# Swaps in a nanobody against a HipA-domain protein

The target was a HipA N-terminal subdomain 1 domain-containing protein from Verrucomicrobiota.

Target sequence: MLRKLYNWLSGVEPLPVEEKIAFKVMLQTREVGTLLADRGEWVFTYSDEFRNQTELCPIVDFPDVKKQYRSRNLWPFFALRIPSPEQPAVREFIRSQPQEKADEGILLKEFGERSIANPFRLVPV

Starting nanobody, numbered sequentially along the chain: QVQLQESGGGLVQAGGSLRLSCAASGNTLKYYIVGWYRQAPGKEREFVAAINWRDITEYADSVKGRFTISRDNAKNTVYLQMNSLKPEDTAVYYCASDGNPYWGQGTQVTVSS

All structures and binding effects were computed rather than measured, and may be mistaken.

## 1. I56F

Binder I56, in CDR2, rested against target P76 and A79. The model suggested that I56F left affinity far lower than that of the starting design. The ring kept both contacts and reached target Y6. Binder D98 gained a hydrogen bond to target Q87, but binder E58 lost target P76. The extra bulk may have disturbed how CDR2 sat against the helix.

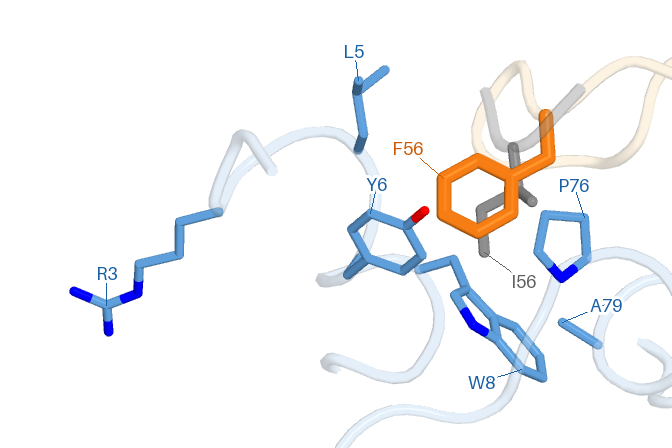
I56F near target Y6, P76 and A79, with the old side chain gray, the new one orange and target residues blue. In every panel, a dashed line is a polar contact in that particular model; the description keeps to bonds found in a majority of the models.

## 2. Y31H and G99N

In CDR1, Y31 touched target S84 and E86, and its backbone hydrogen-bonded to target Q87. G99, in CDR3, had no stable contact. Y31H with G99N on the target: probable improvement, and this mutant became the incumbent. H31 kept the old contacts except target S84, while N99 found no lasting partner, so the contacts did not explain the gain.

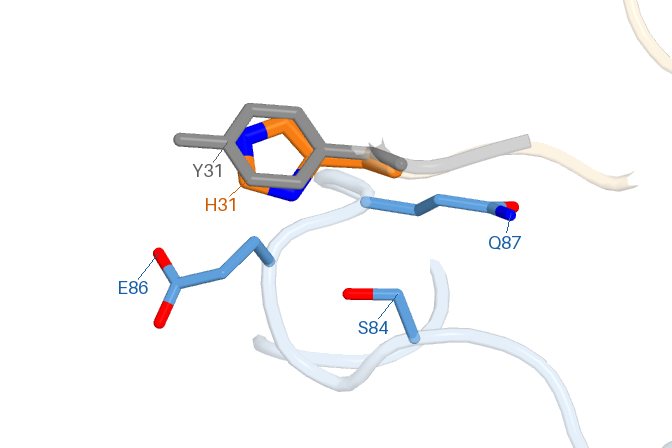
Y31H beside target S84, E86 and Q87.

## 3. I51Y

I51, in CDR2, only grazed target L80. If I had to sum up the prediction for I51Y in a word, it would be worse. The tyrosine made no more contact than the isoleucine had, so the cost may have arisen within the nanobody, from accommodating a larger side chain.

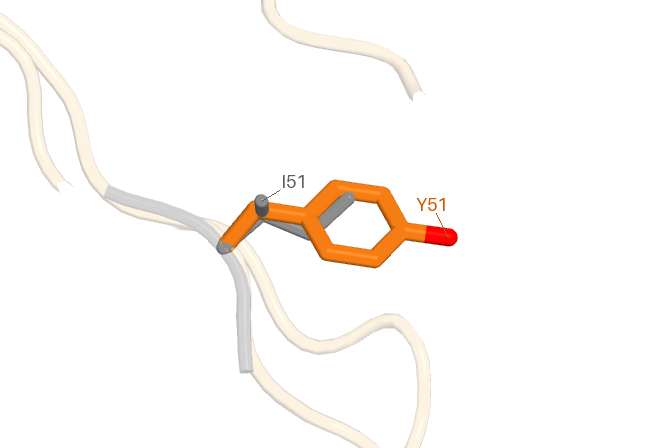
I51Y, with no target residue close enough to be drawn.

## 4. E58K and Y59Q

In CDR2, E58 lay against target P76 and L80, near the like charge of target D61, and Y59 brushed target V60. What E58K with Y59Q did to predicted binding was weaken it greatly. The mutant could not be placed reliably. Any relief of charge repulsion was apparently outweighed, though neither swap could be blamed alone.

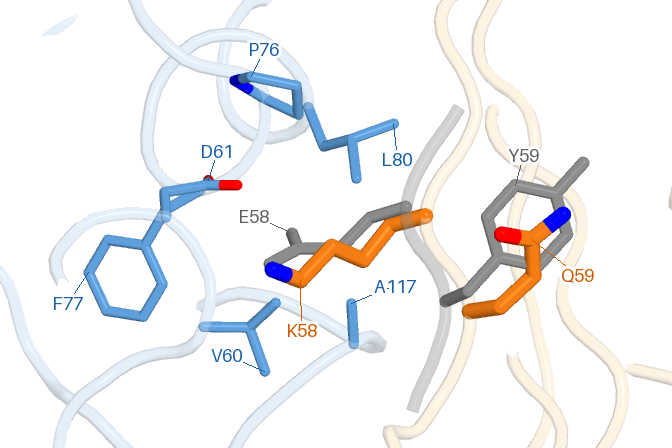
E58K and Y59Q near target V60, D61, P76 and L80.

## 5. W53S and R54H

In CDR2, W53 covered target V12 and P83 to P85 and hydrogen-bonded to the target's I82 backbone. R54 formed a salt bridge with target E104. The model suggested that W53S with R54H left affinity far below the incumbent's. No dependable pose emerged, plausibly because serine cannot replace a broad ring and histidine is shorter than arginine and mostly uncharged.

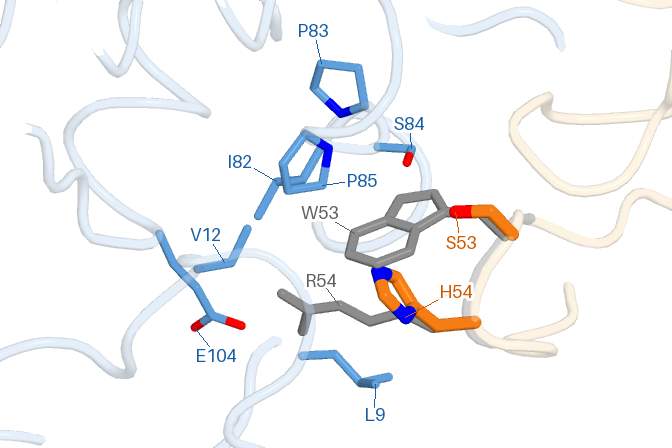
W53S and R54H laid onto the earlier design's pose, near target V12, I82 to P85 and E104.

## 6. H31Y

Binder H31 touched target E86 and bonded through its backbone to target Q87. Reverting it with H31Y: probable wash, so histidine stayed. Tyrosine made the same contacts. Since this mutant still carried N99, the earlier gain seemed to owe more to G99N.

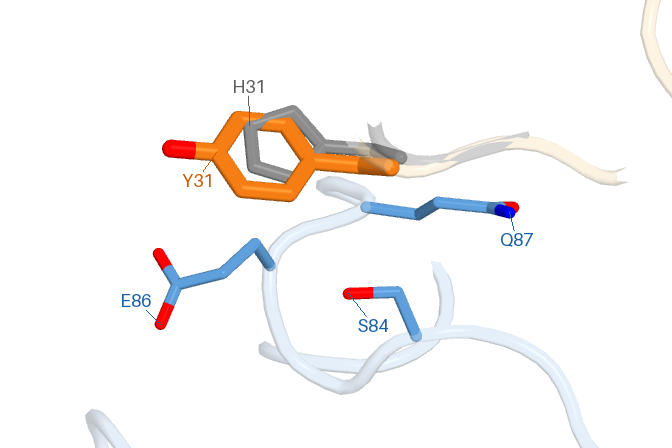
H31Y beside target S84, E86 and Q87.

## 7. N52V and D98E

N52, in CDR2, leaned on target L80, and D98, in CDR3, skimmed target Q87 and I116. Summed up briefly, the prediction for N52V with D98E was much worse. V52 kept target L80 and E98 hydrogen-bonded to target Q87, but binder R54 lost its salt bridge to target E104. A shift in CDR2 may have cost more than the new bond returned.

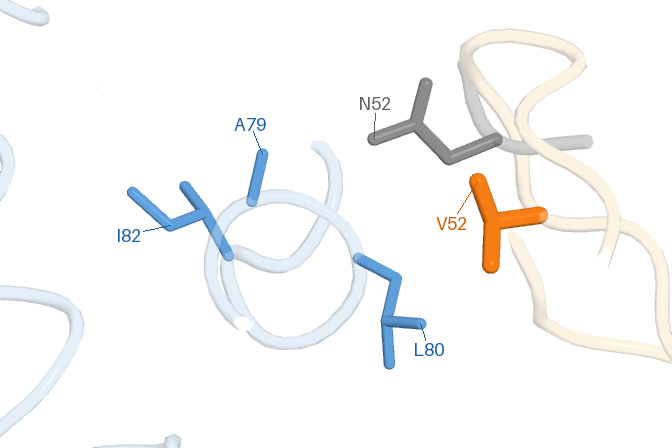
N52V near target A79, L80 and I82.

## 8. G35R and Y59V

G35, in CDR1, scarcely reached target I116, and Y59, in CDR2, brushed target V60. What G35R with Y59V did to modelled binding was weaken it severely. No credible complex formed. Arginine may not have fitted in a glycine's space, but losing the tyrosine could also have mattered.

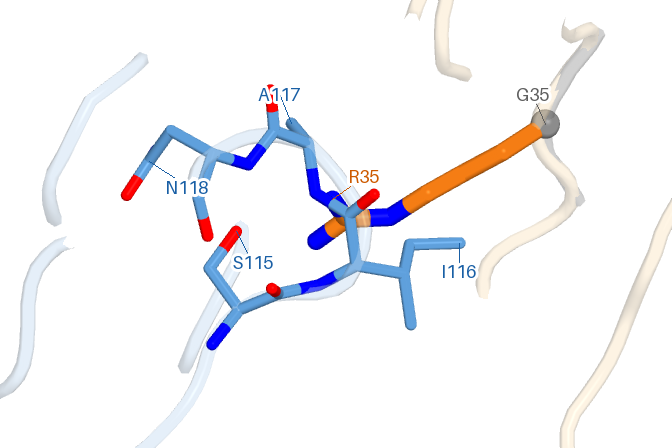
G35R laid onto the earlier design's pose, near target S115 to N118.

## 9. D98E

Binder D98 made only glancing contact with target Q87 and I116. The model suggested that D98E alone left affinity about where it was. E98 merely skimmed target P83 and Q87. This pointed to N52V, alone or in combination, as the problem in mutant 7.

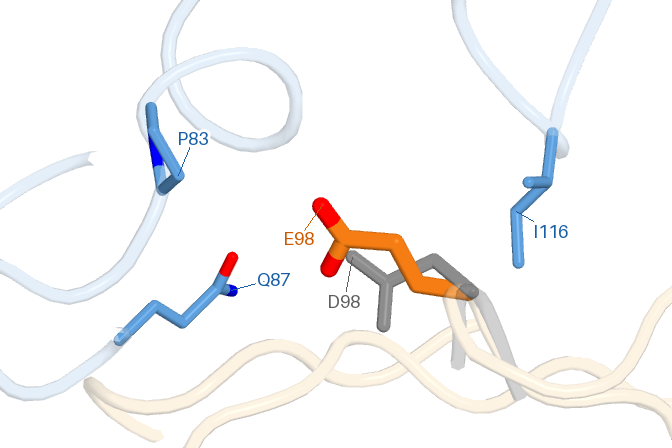
D98E near target P83, Q87 and I116.

## 10. I33L and A50L

I33, in CDR1, pressed against target L80 and I116, while A50, in CDR2, grazed target L80. I33L with A50L on the target: probable impairment. L50 reached both target residues, but L33 lost target L80 and binder I56 lost target A79. The two leucines may have competed for one hydrophobic patch.

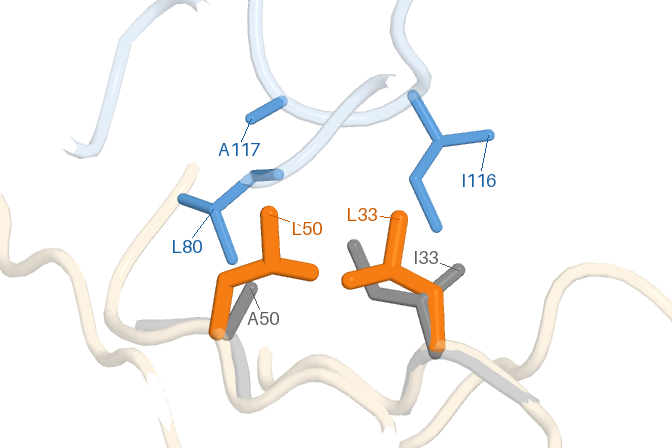
I33L and A50L near target L80, I116 and A117.

## 11. Y32S and A50I

Y32, in CDR1, rested on target Q87, and binder A50 hardly met target L80. In a word, the forecast for Y32S with A50I was neutral. I50 engaged target L80, I116 and A117, and binder D98 hydrogen-bonded to target Q87, which S32 now only grazed. Binder I33 and E58 lost target L80, and binder I56 lost target A79. Gains and losses seemed to cancel.

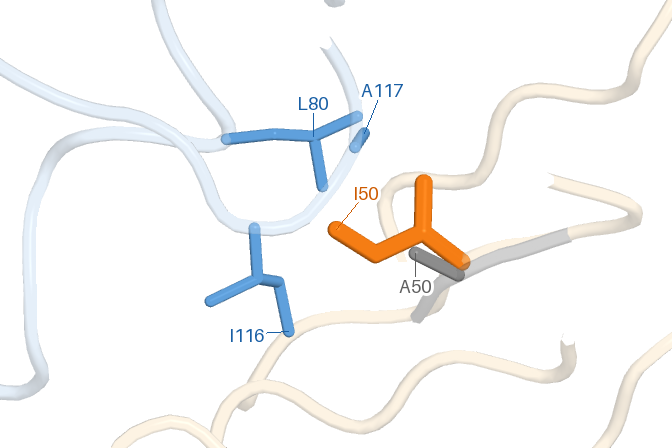
A50I near target L80, I116 and A117.

## 12. Y32K

The incumbent still had Y32 against target Q87. What Y32K did to predicted binding was leave it much as it was. Lysine made little contact with that glutamine, while binder H31 gained packing and a hydrogen bond with target S84, perhaps in compensation.

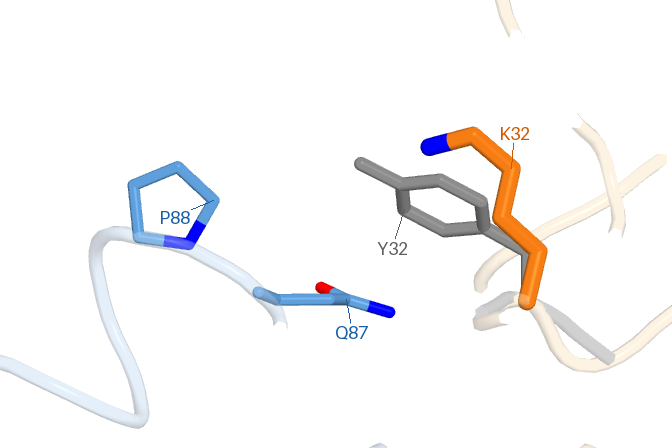
Y32K beside target Q87 and P88.

## 13. N52S

Binder N52 sat against target L80. The model suggested that N52S left affinity essentially unchanged. Serine nearly let go of the leucine, and binder W53 picked up target S10. A small polar residue seemed easier to accommodate here than the branched, nonpolar valine.

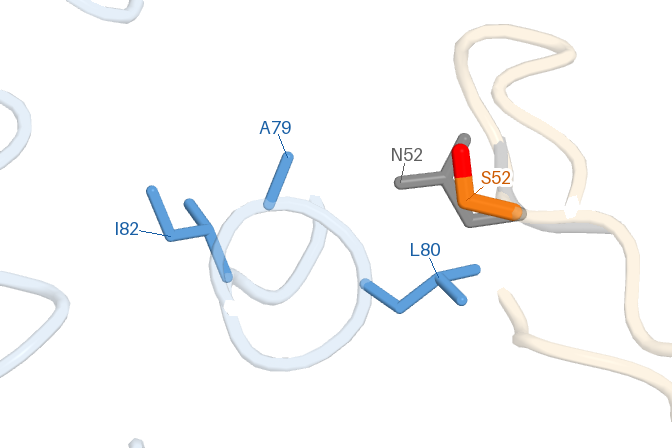
N52S near target A79, L80 and I82.

## 14. H31Q and I56Y

Binder H31 contacted target E86 and Q87, and binder I56 lay across target P76, A79 and L80. H31Q with I56Y on the target: probable impairment, and a large one. The pose became uncertain. The resemblance to I56F made the aromatic ring a suspect, although I56Y was not tested alone.

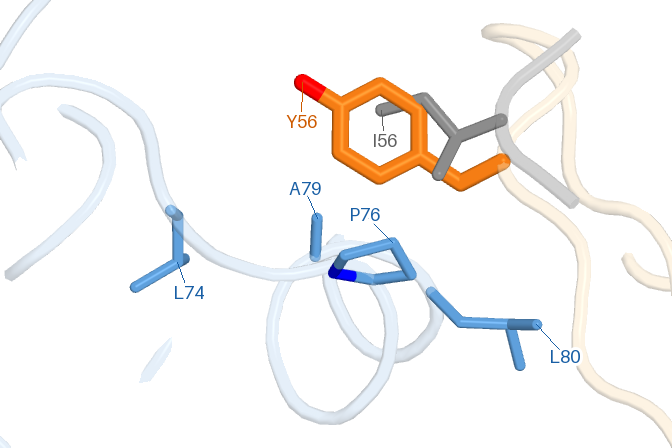
I56Y near target L74, P76, A79 and L80.

## 15. I33A

Binder I33 spanned target L80 and I116. If I had to sum up the prediction for I33A in a word, it would be better, and it joined Y31H and G99N in the new incumbent. A33 kept only target I116, but binder A50 now met both target residues. Trimming the side chain probably let this face settle closer.

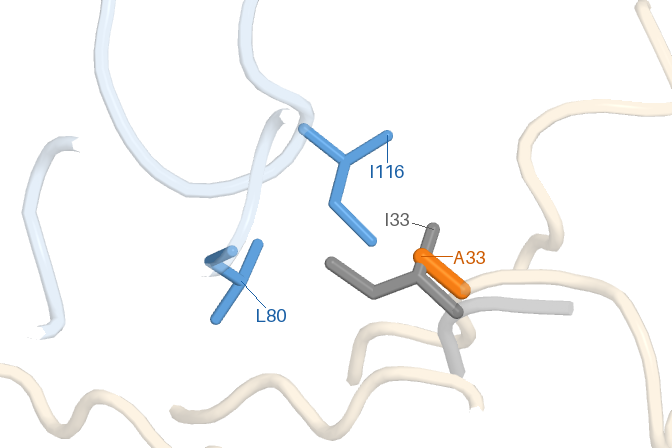
I33A beside target L80 and I116.

## 16. H31Y

In the new incumbent, H31 still touched target E86 and bonded through its backbone to target Q87. What H31Y did to computed binding was again leave it about as it was. Tyrosine added target S84 without evident benefit. The backbone bond, available to either residue, may have mattered more.

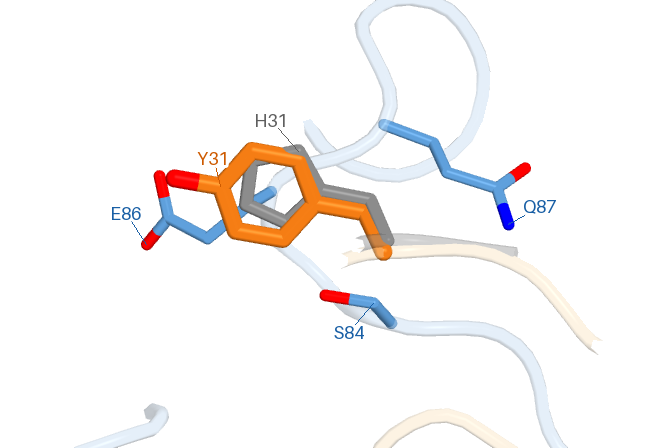
H31Y near target S84, E86 and Q87.

## 17. W53L

Binder W53 nestled against target S10 and P83 to P85, hydrogen-bonding to the target's I82 backbone. The model suggested that W53L left affinity far lower than before. No trustworthy pose remained. Hydrophobicity alone was apparently insufficient, since leucine lacks both the indole's flat surface and its NH donor.

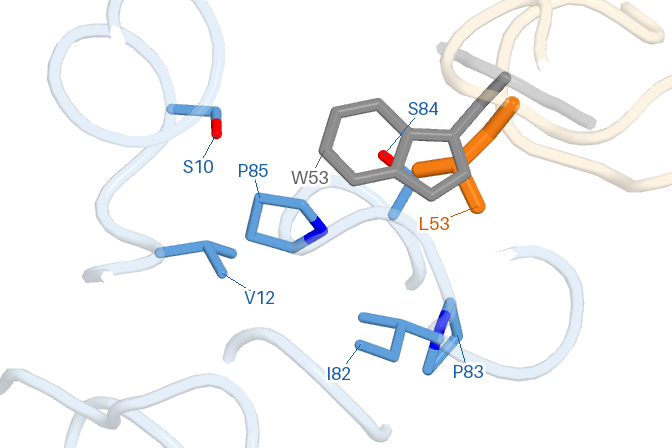
W53L laid onto the earlier design's pose, near target S10, V12 and I82 to P85.

## 18. G35Y

Binder G35 lay just within reach of target I116. G35Y on the target: probable impairment. Y35 contacted target I116 and A117, and framework Y37 also leaned on that isoleucine, but binder A33 and A50 both lost it. The ring seemed to prop the small residues away from the target.

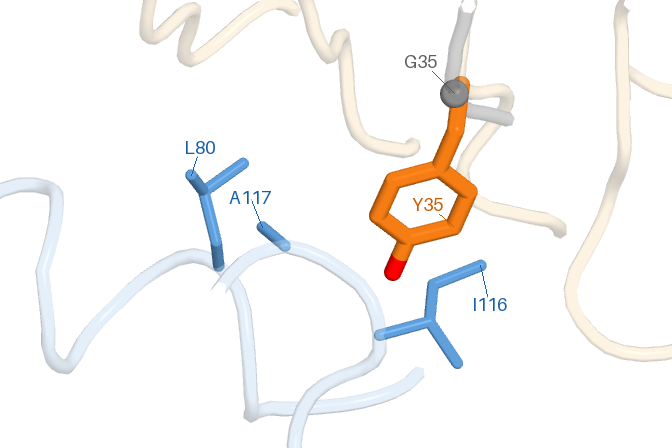
G35Y near target L80, I116 and A117.

## 19. Y32H

Binder Y32 lay alongside target Q87. My one word for the Y32H prediction would be neutral, and the incumbent stayed. Histidine kept that contact and added a hydrogen bond, while binder I56 lost target L80. The new bond may have been offset, or worth little in competition with water.

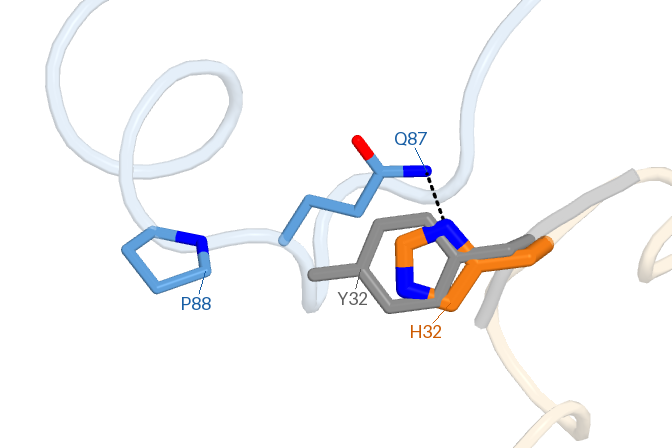
Y32H beside target Q87 and P88.

## The final design and what the target favored

The best design carried Y31H, I33A and G99N. It was predicted to bind far better than the start, with a confidently modelled interface.

Final sequence: QVQLQESGGGLVQAGGSLRLSCAASGNTLKHYAVGWYRQAPGKEREFVAAINWRDITEYADSVKGRFTISRDNAKNTVYLQMNSLKPEDTAVYYCASDNNPYWGQGTQVTVSS

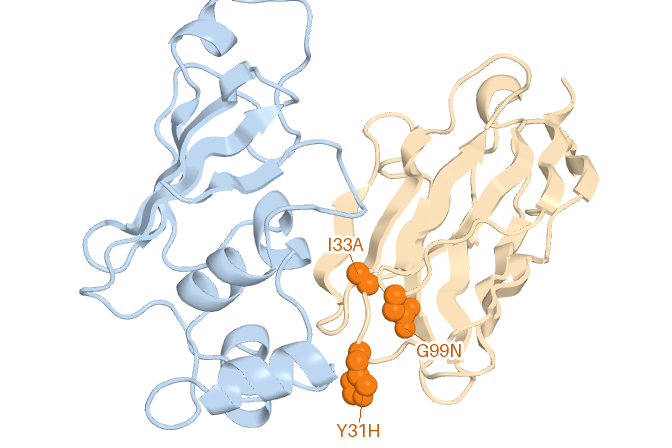
The final complex, with the target pale blue, the binder pale orange and side chains that differ from the start as orange spheres.

The predictions most clearly favored tryptophan at binder position 53, covering the target's P83 to P85 loop and bonding to its I82 backbone. Nearby, they preferred aliphatic I56 against target P76, A79 and L80, and a small polar residue, asparagine or serine, at 52. Binder R54 paired with target E104 and hydrogen-bonded to target N7, while binder E58 bonded to the target's F77 backbone. Both looked worth keeping, though neither was swapped alone.

Around target L80, I116 and A117, the predictions favored small binder residues: alanine at 33 and glycine at 35. Alanine sufficed at 50, although isoleucine was tolerated alongside Y32S. Framework Y37 and F47, never varied, completed this patch with a hydrogen bond to the target's I116 backbone and contact with its A117.

Binder positions 31, 32 and 98, near target E86 and Q87, were more permissive, and asparagine at 99 appeared helpful without any steady contact. The predictions argued against replacing W53 or putting aromatic rings at 51 or 56 or bulk at 35, and less certainly against valine at 52. Added contacts were a poor guide to predicted binding when they displaced existing ones.